A glutamate on an acidic helix marked the centre of this site, held by a serine and by arginines from the antibody. It belonged to the target, a type II toxin-antitoxin system RelE/ParE family toxin from Alteromonadaceae. The structures and changes in binding described here were all computed, and none was confirmed by measurement.

Target sequence: MLPIHIQVKAKDDLKKILMHSVEEWGLERAERYYDDLTAGIASIADNPQIGFARDDIKAGYRQLAVEKHAVFYRVTKSKIHIIRILHERMLKSGHL

Starting Fv, numbered sequentially along each chain: VH: QVQLQESGPGLVKPSETLSLTCTVSGSSFDDYSVHWVRQPPGKGLEGLGVILEGDFTLYNSALMSRVTISKDNSKSQVSLKMSSLTAADTAVYYCARRERYVTPGVWGQGTTVTVSS VL: DIQMTQSPSSLSASLGDRVTISCSASQGISSDVNWYQQKPDGTVKLLIYYNSNLASGVPSRFSGSGSGTDYTLTISSLQPEDIATYYCQQDYKYGYTFGGGTKLEIK

The predicted pose of the binder on its target:
Amino acid sequence: MLPIHIQVKAKDDLKKILMHSVEEWGLERAERYYDDLTAGIASIADNPQIGFARDDIKAGYRQLAVEKHAVFYRVTKSKIHIIRILHERMLKSGHL
Amino acid sequence: QVQLQESGPGLVKPSETLSLTCTVSGSSFDDYSVHWVRQPPGKGLEGLGVILEGDFTLYNSALMSRVTISKDNSKSQVSLKMSSLTAADTAVYYCARRERYVTPGVWGQGTTVTVSS
Amino acid sequence: DIQMTQSPSSLSASLGDRVTISCSASQGISSDVNWYQQKPDGTVKLLIYYNSNLASGVPSRFSGSGSGTDYTLTISSLQPEDIATYYCQQDYKYGYTFGGGTKLEIK
């Protein structure tokens, strides 16, 4: 029910993911992955509390694994804000 | 429903630059990739290139030195520019939104371009 | 670039026949092949995407198969409206290339 808002930095994350995926896998697989990733992000609206609480990073943050990426988001009264979308390997390096 | 419409000049002189526009209507804007394809008279289909989300483009290598595809999301338009035209560039030019498993593909009606002195 | 070699270039068949059209890629394309129909009036329609997926509104008599470099489009029972030219197209990498086309006529 709540609308999804993808913040500018998360939009940039998505563009980079698509670019790297085309280089690695070719067009069809890359666009398939991109579509699966964006559909998984959109599905947060169905259950906004599905991700793990990550108040250790910042109060109200949640993290959800979607495909091979970690989606960082927060839920407000009016919206779900997608903050970052990082490859699961980048979680070990602290790119938030 | 999604519709694509090509527009541009019907007649162009050799050595000039062709400029075509594809206007996309009736879609959600979240995600579209657009191909340009042409068909010379009596010949088969020839892909020119594709533009994906953002500025990411892939071109037919035989034509890539002469072809530029760009996107203006605020106008829902995709442009094709082709320089150094010759009579061999006479064709029907199509824009098409690429089929994805979540979004059906759509072809425009095509626009005829004649390159003649 | 990946070259797509399509055969035959033309084909004549009777109504109800099973028709196959072949497409060979110059390298492996991981099933990233599409098949298009172009009617005599010039109208182009996608039939099959990603090797074997039937596009929306396409009759089930059309099917695609293959792997690696070799792919086929099959029409299980030829109908009058299937008079067209058929094209394969790789959508894997390197420039978005088409086969030379197969013109299908009915005897």

That glutamate, target E31, formed a hydrogen bond with VH S33 and salt bridges with VH R98 and R100, which also reached target E28 and D35, respectively. In CDR-H2, VH L52, F56 and L58 covered a hydrophobic patch made of target L18, M19, V22 and L27. VL lay against target G26, L27 and E28.

The first step was VH L58→T/VH R100→K/VL Y92→S. Predicted binding was on par with that of the starting design, which remained the current lead. In CDR-H3, the lysine rested against target D35 without the arginine's salt bridges. VH T58 let go of target L27, and VL S92 in CDR-L3 lost a backbone hydrogen bond to it. VH V50 picked up L27, but the contacts did not fully explain why these losses were tolerated.

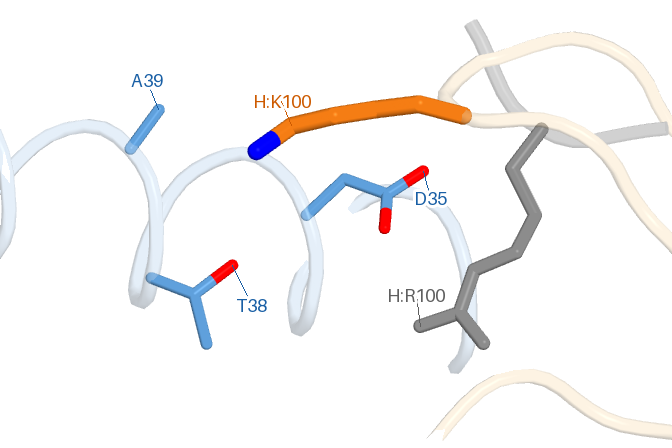
VH R100→K near target D35, T38 and A39, with the old binder laid onto the new pose (old side chain gray, new one orange, target residues blue). In every panel, a dashed line is a polar contact in that particular model; some don't hold up in repeat predictions, and the text doesn't count them.

With VH E53→R/G54→E in CDR-H2, modelled engagement with the target intensified greatly, and this variant became the current lead. Neither position had made much contact before. Now VH R53 formed salt bridges with target E31 and D35 and leaned on Y34. VH E54 paired with target K11, hydrogen-bonded to Y34 and lay against L14 and K15. Matching each charge to its opposite probably drove the gain, though this step could not divide the credit.

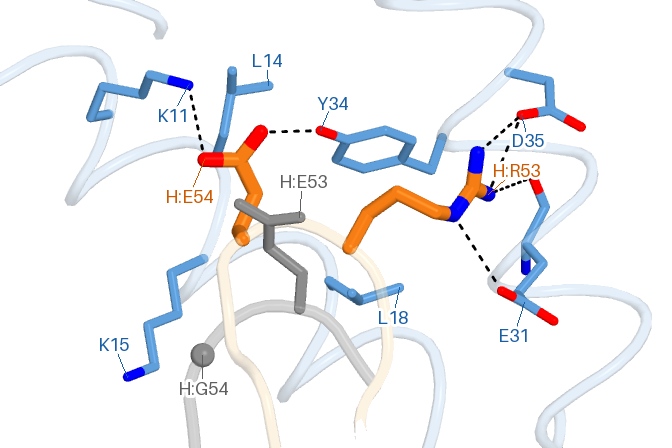
VH E53→R/G54→E among target K11, L14, K15, E31, Y34 and D35.

Next came VH R53→Q/VL Y50→D, and predicted binding went down, so the pair was dropped. The glutamine hydrogen-bonded to target E31 and still touched Y34, but could not form salt bridges. In CDR-L2, the aspartate paired with target R32 while replacing ring packing on target E28 with a like charge. Either edit could have been responsible, since both made the binder more negative beside an acidic helix.

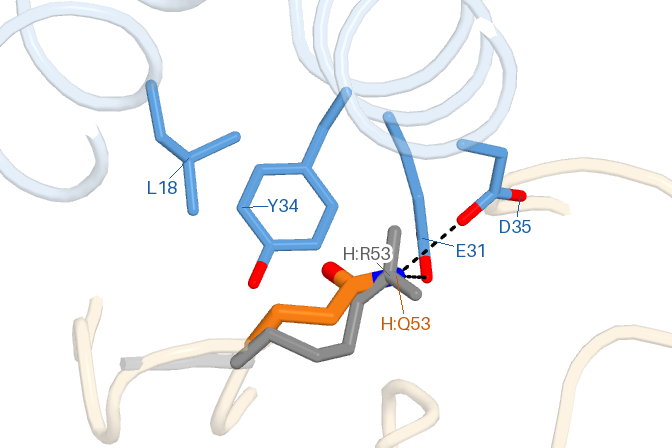
VH R53→Q beside target E31, Y34 and D35.

After VH F56→V, computed binding was better than that of the current lead, and the edit was kept. The phenylalanine had covered target L18, M19 and V22, whereas the valine sat against K15, L18 and M19, about a turn earlier on the helix. VL D32 also regained packing against target E28. A compact hydrophobic side chain may have let CDR-H2 settle more comfortably.

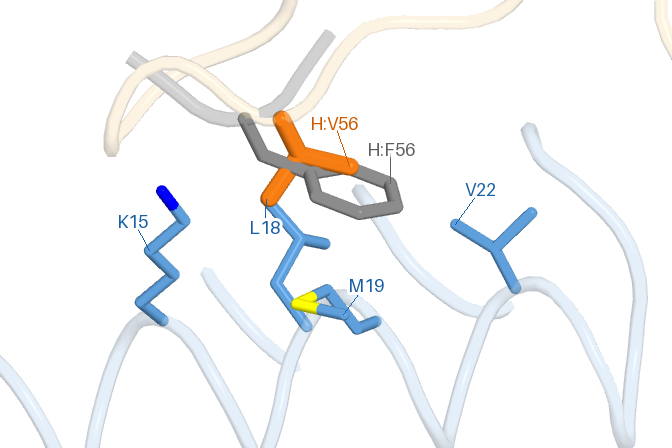
VH F56→V facing target K15, L18, M19 and V22.

The VH T103→I/VL D32→F variant was predicted to engage more strongly, and both edits were carried forward. In CDR-L1, the aspartate had hydrogen-bonded to the backbone of target E28, but had also set one carboxylate near another. The phenylalanine kept the packing without the bond or the repulsion, while some packing elsewhere was lost. VH 103 in CDR-H3 made no lasting contact before or after, so the VL edit seemed the likelier cause, although it was not tested alone.

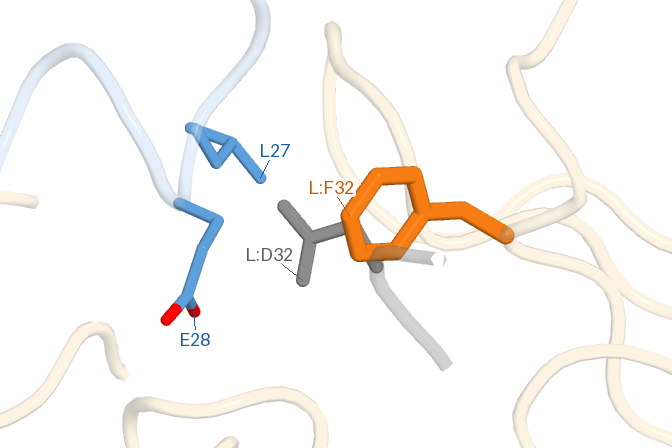
VL D32→F next to target L27 and E28.

With VH E54→V/V102→I, expected binding fell sharply, and the current lead stood. VH V54 still touched target K15 and Y34 but gave up the salt bridge to K11, the hydrogen bond to Y34 and the packing on L14. VH 102 in CDR-H3 went from grazing target E28 to no stable contact, and VL Y94 lost its hydrogen bond to target E23. The missing polar contacts offered the simplest explanation, though the isoleucine may have contributed.

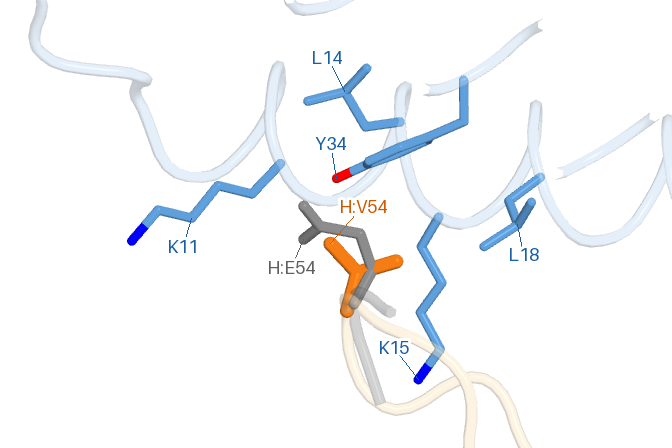
VH E54→V with target K11, L14, K15 and Y34.

Predicted binding after VH L52→V/VH R100→F/VL Y94→H was far worse than that of the current lead, and none of the edits was kept. The shorter VH V52 no longer reached target L18. VH F100 spread over target E31, R32 and D35, a charged surface, but could not replace the salt bridge to D35. In CDR-L3, the histidine lost the tyrosine's hydrogen bond to target E23. Any of these losses could have mattered.

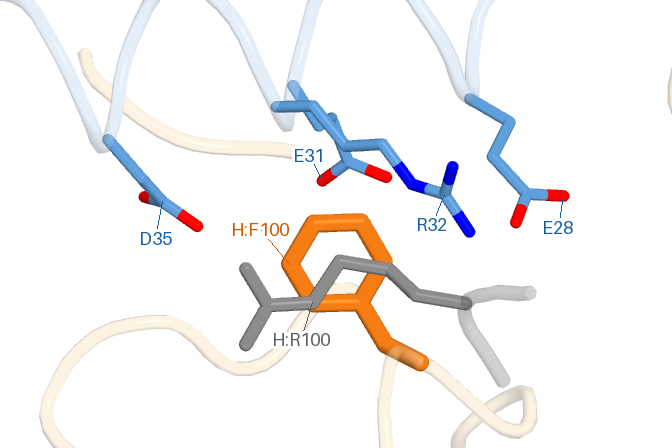
VH R100→F against target E28, E31, R32 and D35.

With VL Y94→K alone, modelled engagement faded, and the tyrosine stayed. A lysine could in principle have paired with target E23, but this one found no steady partner, and the hydrogen bond to E23 disappeared. The stiffer aromatic side chain probably sat better at this end of the helix.

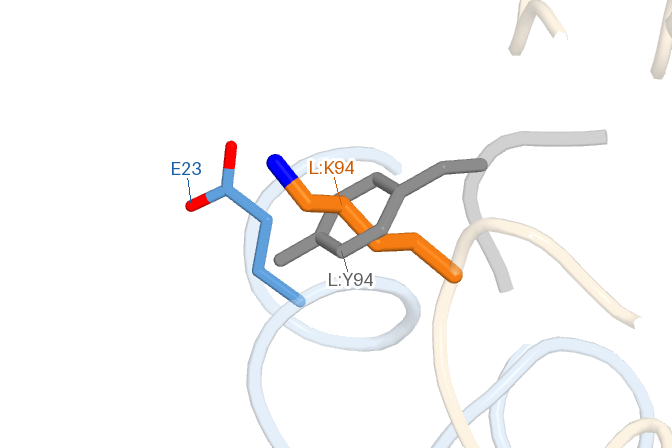
VL Y94→K and target E23.

The following step, VH L52→V/V56→F/R100→G, sent predicted binding steeply down and was discarded. The variant could not be placed reliably on the target, so there were no new contacts to interpret. The edits had shortened a side chain resting on target L18 and L27, reversed the favorable change at VH 56 and removed an arginine paired with target D35.

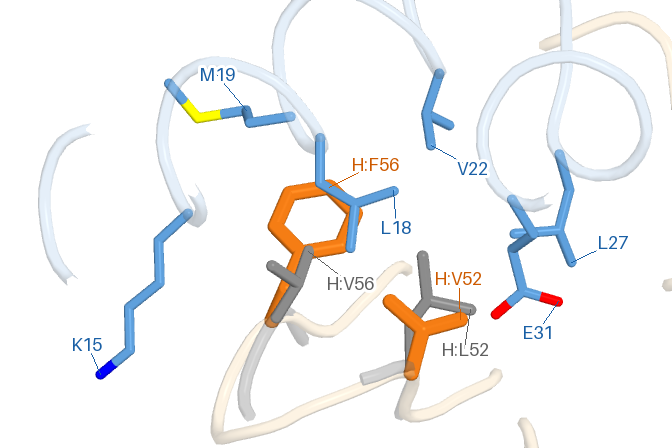
VH L52→V/V56→F shown with target K15, L18, M19, V22 and L27.

After VH L52→D/R53→Y/E54→A, computed binding was far worse than that of the current lead, which was retained. The pose was again too uncertain to read. Plausibly, CDR-H2 suffered from bringing a carboxylate to target L18 and L27 while shedding the charges that had matched target E31, D35 and K11.

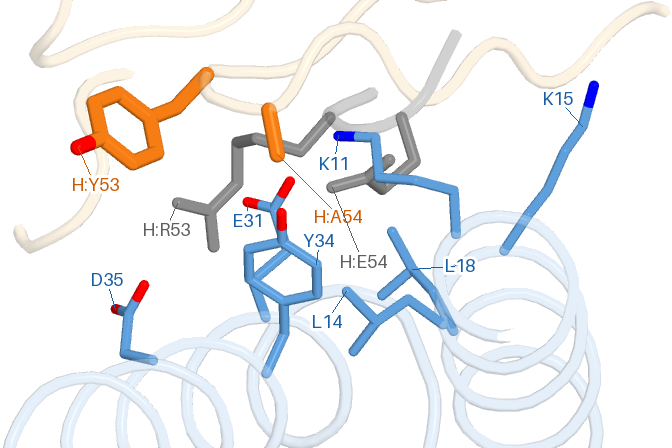
VH R53→Y/E54→A, with the variant laid onto the earlier design's pose, near target K11, E31, Y34 and D35.

The VL K93→G/Y94→K variant's engagement was predicted to weaken, and it was set aside. VL K93 had touched target E23 and G26 and hydrogen-bonded to the E23 backbone, whereas the glycine only brushed G26 and L27. This time VL K94 did form a salt bridge with target E23. Designs with lysine there thus fell behind with or without the ion pair, suggesting that charge was no substitute for the tyrosine.

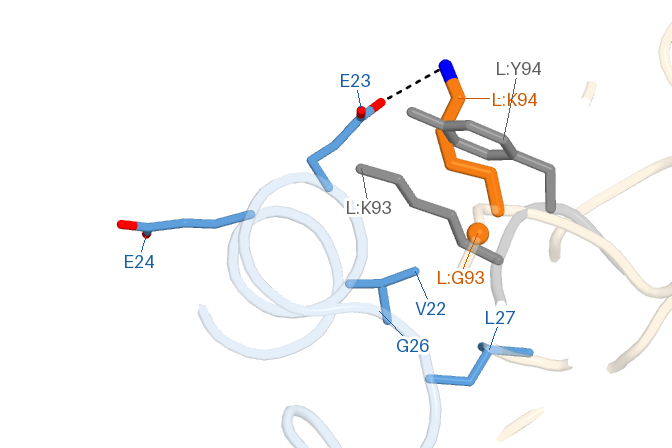
VL K93→G/Y94→K beside target V22, E23, G26 and L27.

With VL D91→T/K93→G/G95→H, all in CDR-L3, predicted binding went up, giving a new current lead. VL T91 packed against target E28, where the aspartate had only skimmed L27. VL G93 took over from VL Y92 the backbone hydrogen bond to target L27, while VL 95 remained marginal and VL Y94 lost its hydrogen bond to target E23. Removing an acid near target E28 and letting the loop rearrange may both have helped, but no edit was isolated.

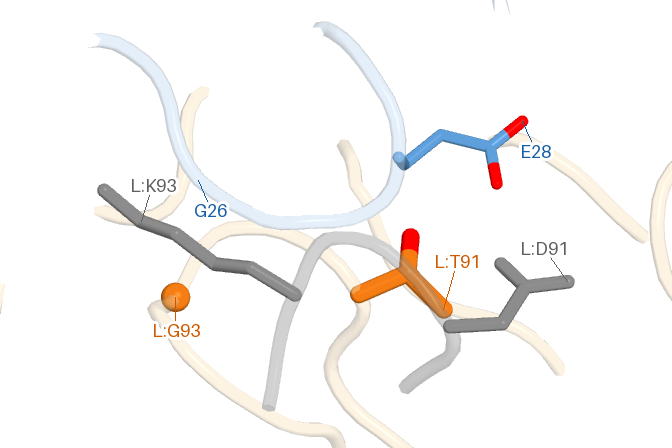
VL D91→T/K93→G near target G26 and E28, with the old binder laid onto the new pose.

VH E54→V was then tried alone. Modelled binding was worse than that of the current lead, so the glutamate remained. The valine preserved packing on target L14, K15 and Y34 but lost the K11 salt bridge and the Y34 hydrogen bond. This pointed to the carboxylate itself as valuable, beyond simply filling the space.

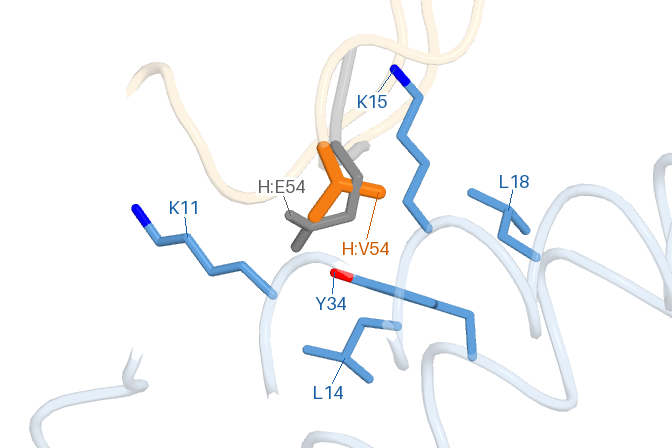
VH E54→V amid target K11, L14, K15, L18 and Y34.

With VH S33→G/VH H35→G/VL Y94→H, predicted engagement faded severely, and the edits were rejected. In CDR-H1, the glycines removed a hydrogen bond to target E31 and a faint contact with target L27, and may also have loosened the loop. VH R53 lost its own hold on target E31. VL H94 kept the tyrosine's packing on target V22 but not on E23. Disruption around target E31 was a plausible cause, though not separable from the VL edit.

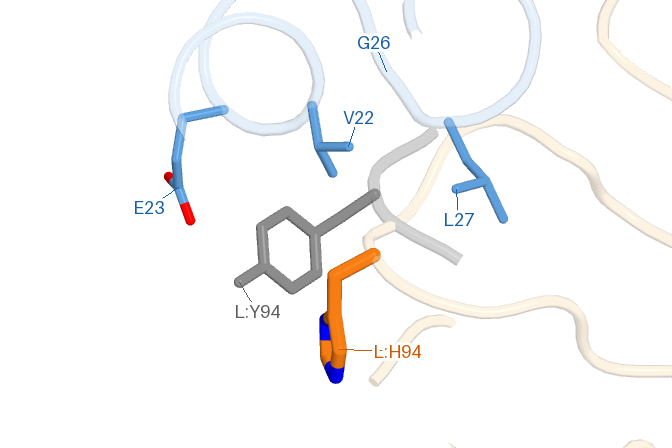
VL Y94→H near target V22, E23, G26 and L27.

With VH S33→T/L52→T/R98→K, computed binding dropped a long way, leaving the current lead unchanged. VH T33 scarcely reached target E31, and VH T52 left target L18 and L27 for Y34. In CDR-H3, VH K98 kept a salt bridge to target D35 but not to E28 or E31. The pose shifted, and VH R53 also lost its bonds to target E31. Even with similar chemistry at VH 33 and 98, the combination apparently broke a network that depended on shape and reach.

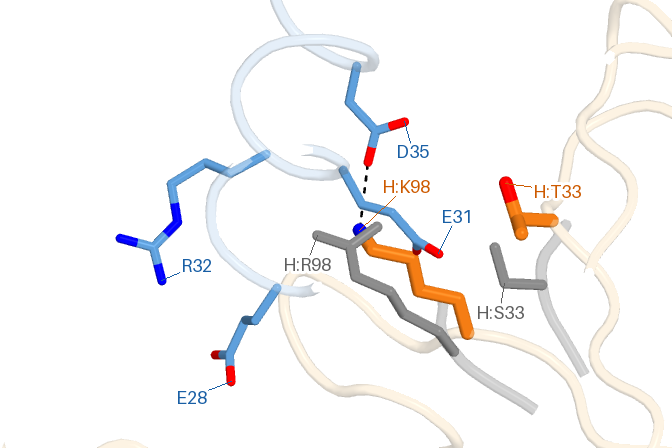
VH S33→T/R98→K with target E28, E31, R32 and D35.

The best design overall carried VH E53→R/G54→E/F56→V/T103→I and VL D32→F/D91→T/K93→G/G95→H. It was predicted to bind far better than the starting Fv, and its interface was modelled with confidence.

Final sequence: VH: QVQLQESGPGLVKPSETLSLTCTVSGSSFDDYSVHWVRQPPGKGLEGLGVILREDVTLYNSALMSRVTISKDNSKSQVSLKMSSLTAADTAVYYCARRERYVIPGVWGQGTTVTVSS VL: DIQMTQSPSSLSASLGDRVTISCSASQGISSFVNWYQQKPDGTVKLLIYYNSNLASGVPSRFSGSGSGTDYTLTISSLQPEDIATYYCQQTYGYHYTFGGGTKLEIK

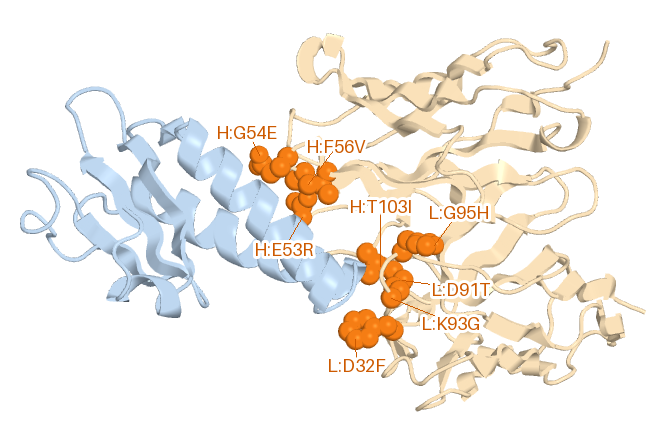
The whole final complex, with the target pale blue, the binder pale orange and side chains that differ from the start as orange spheres.

Taken together, the predictions favored a binder that matched the site's charges. Target E28, E31 and D35 were best met by arginines at VH 53 and 98, with serine at VH 33 hydrogen-bonding to E31. VH R100 and Y101 extended the contact to target D35 and D36, although one variant with lysine at VH 100 held level. Target K11 and Y34 called for glutamate at VH 54. The hydrophobic patch suited leucine at VH 52, which was only changed alongside other edits, and valine over phenylalanine at VH 56.

In VL, the favored designs had neutral residues at 32 and 91 beside target E28, a CDR-L3 backbone hydrogen bond to target L27, and tyrosine at 94. The predictions argued against acids near target E28, lysine at VL 94, trading the VH 54 carboxylate for packing alone, and combinations that shortened VH L52 or disturbed the network around target E31.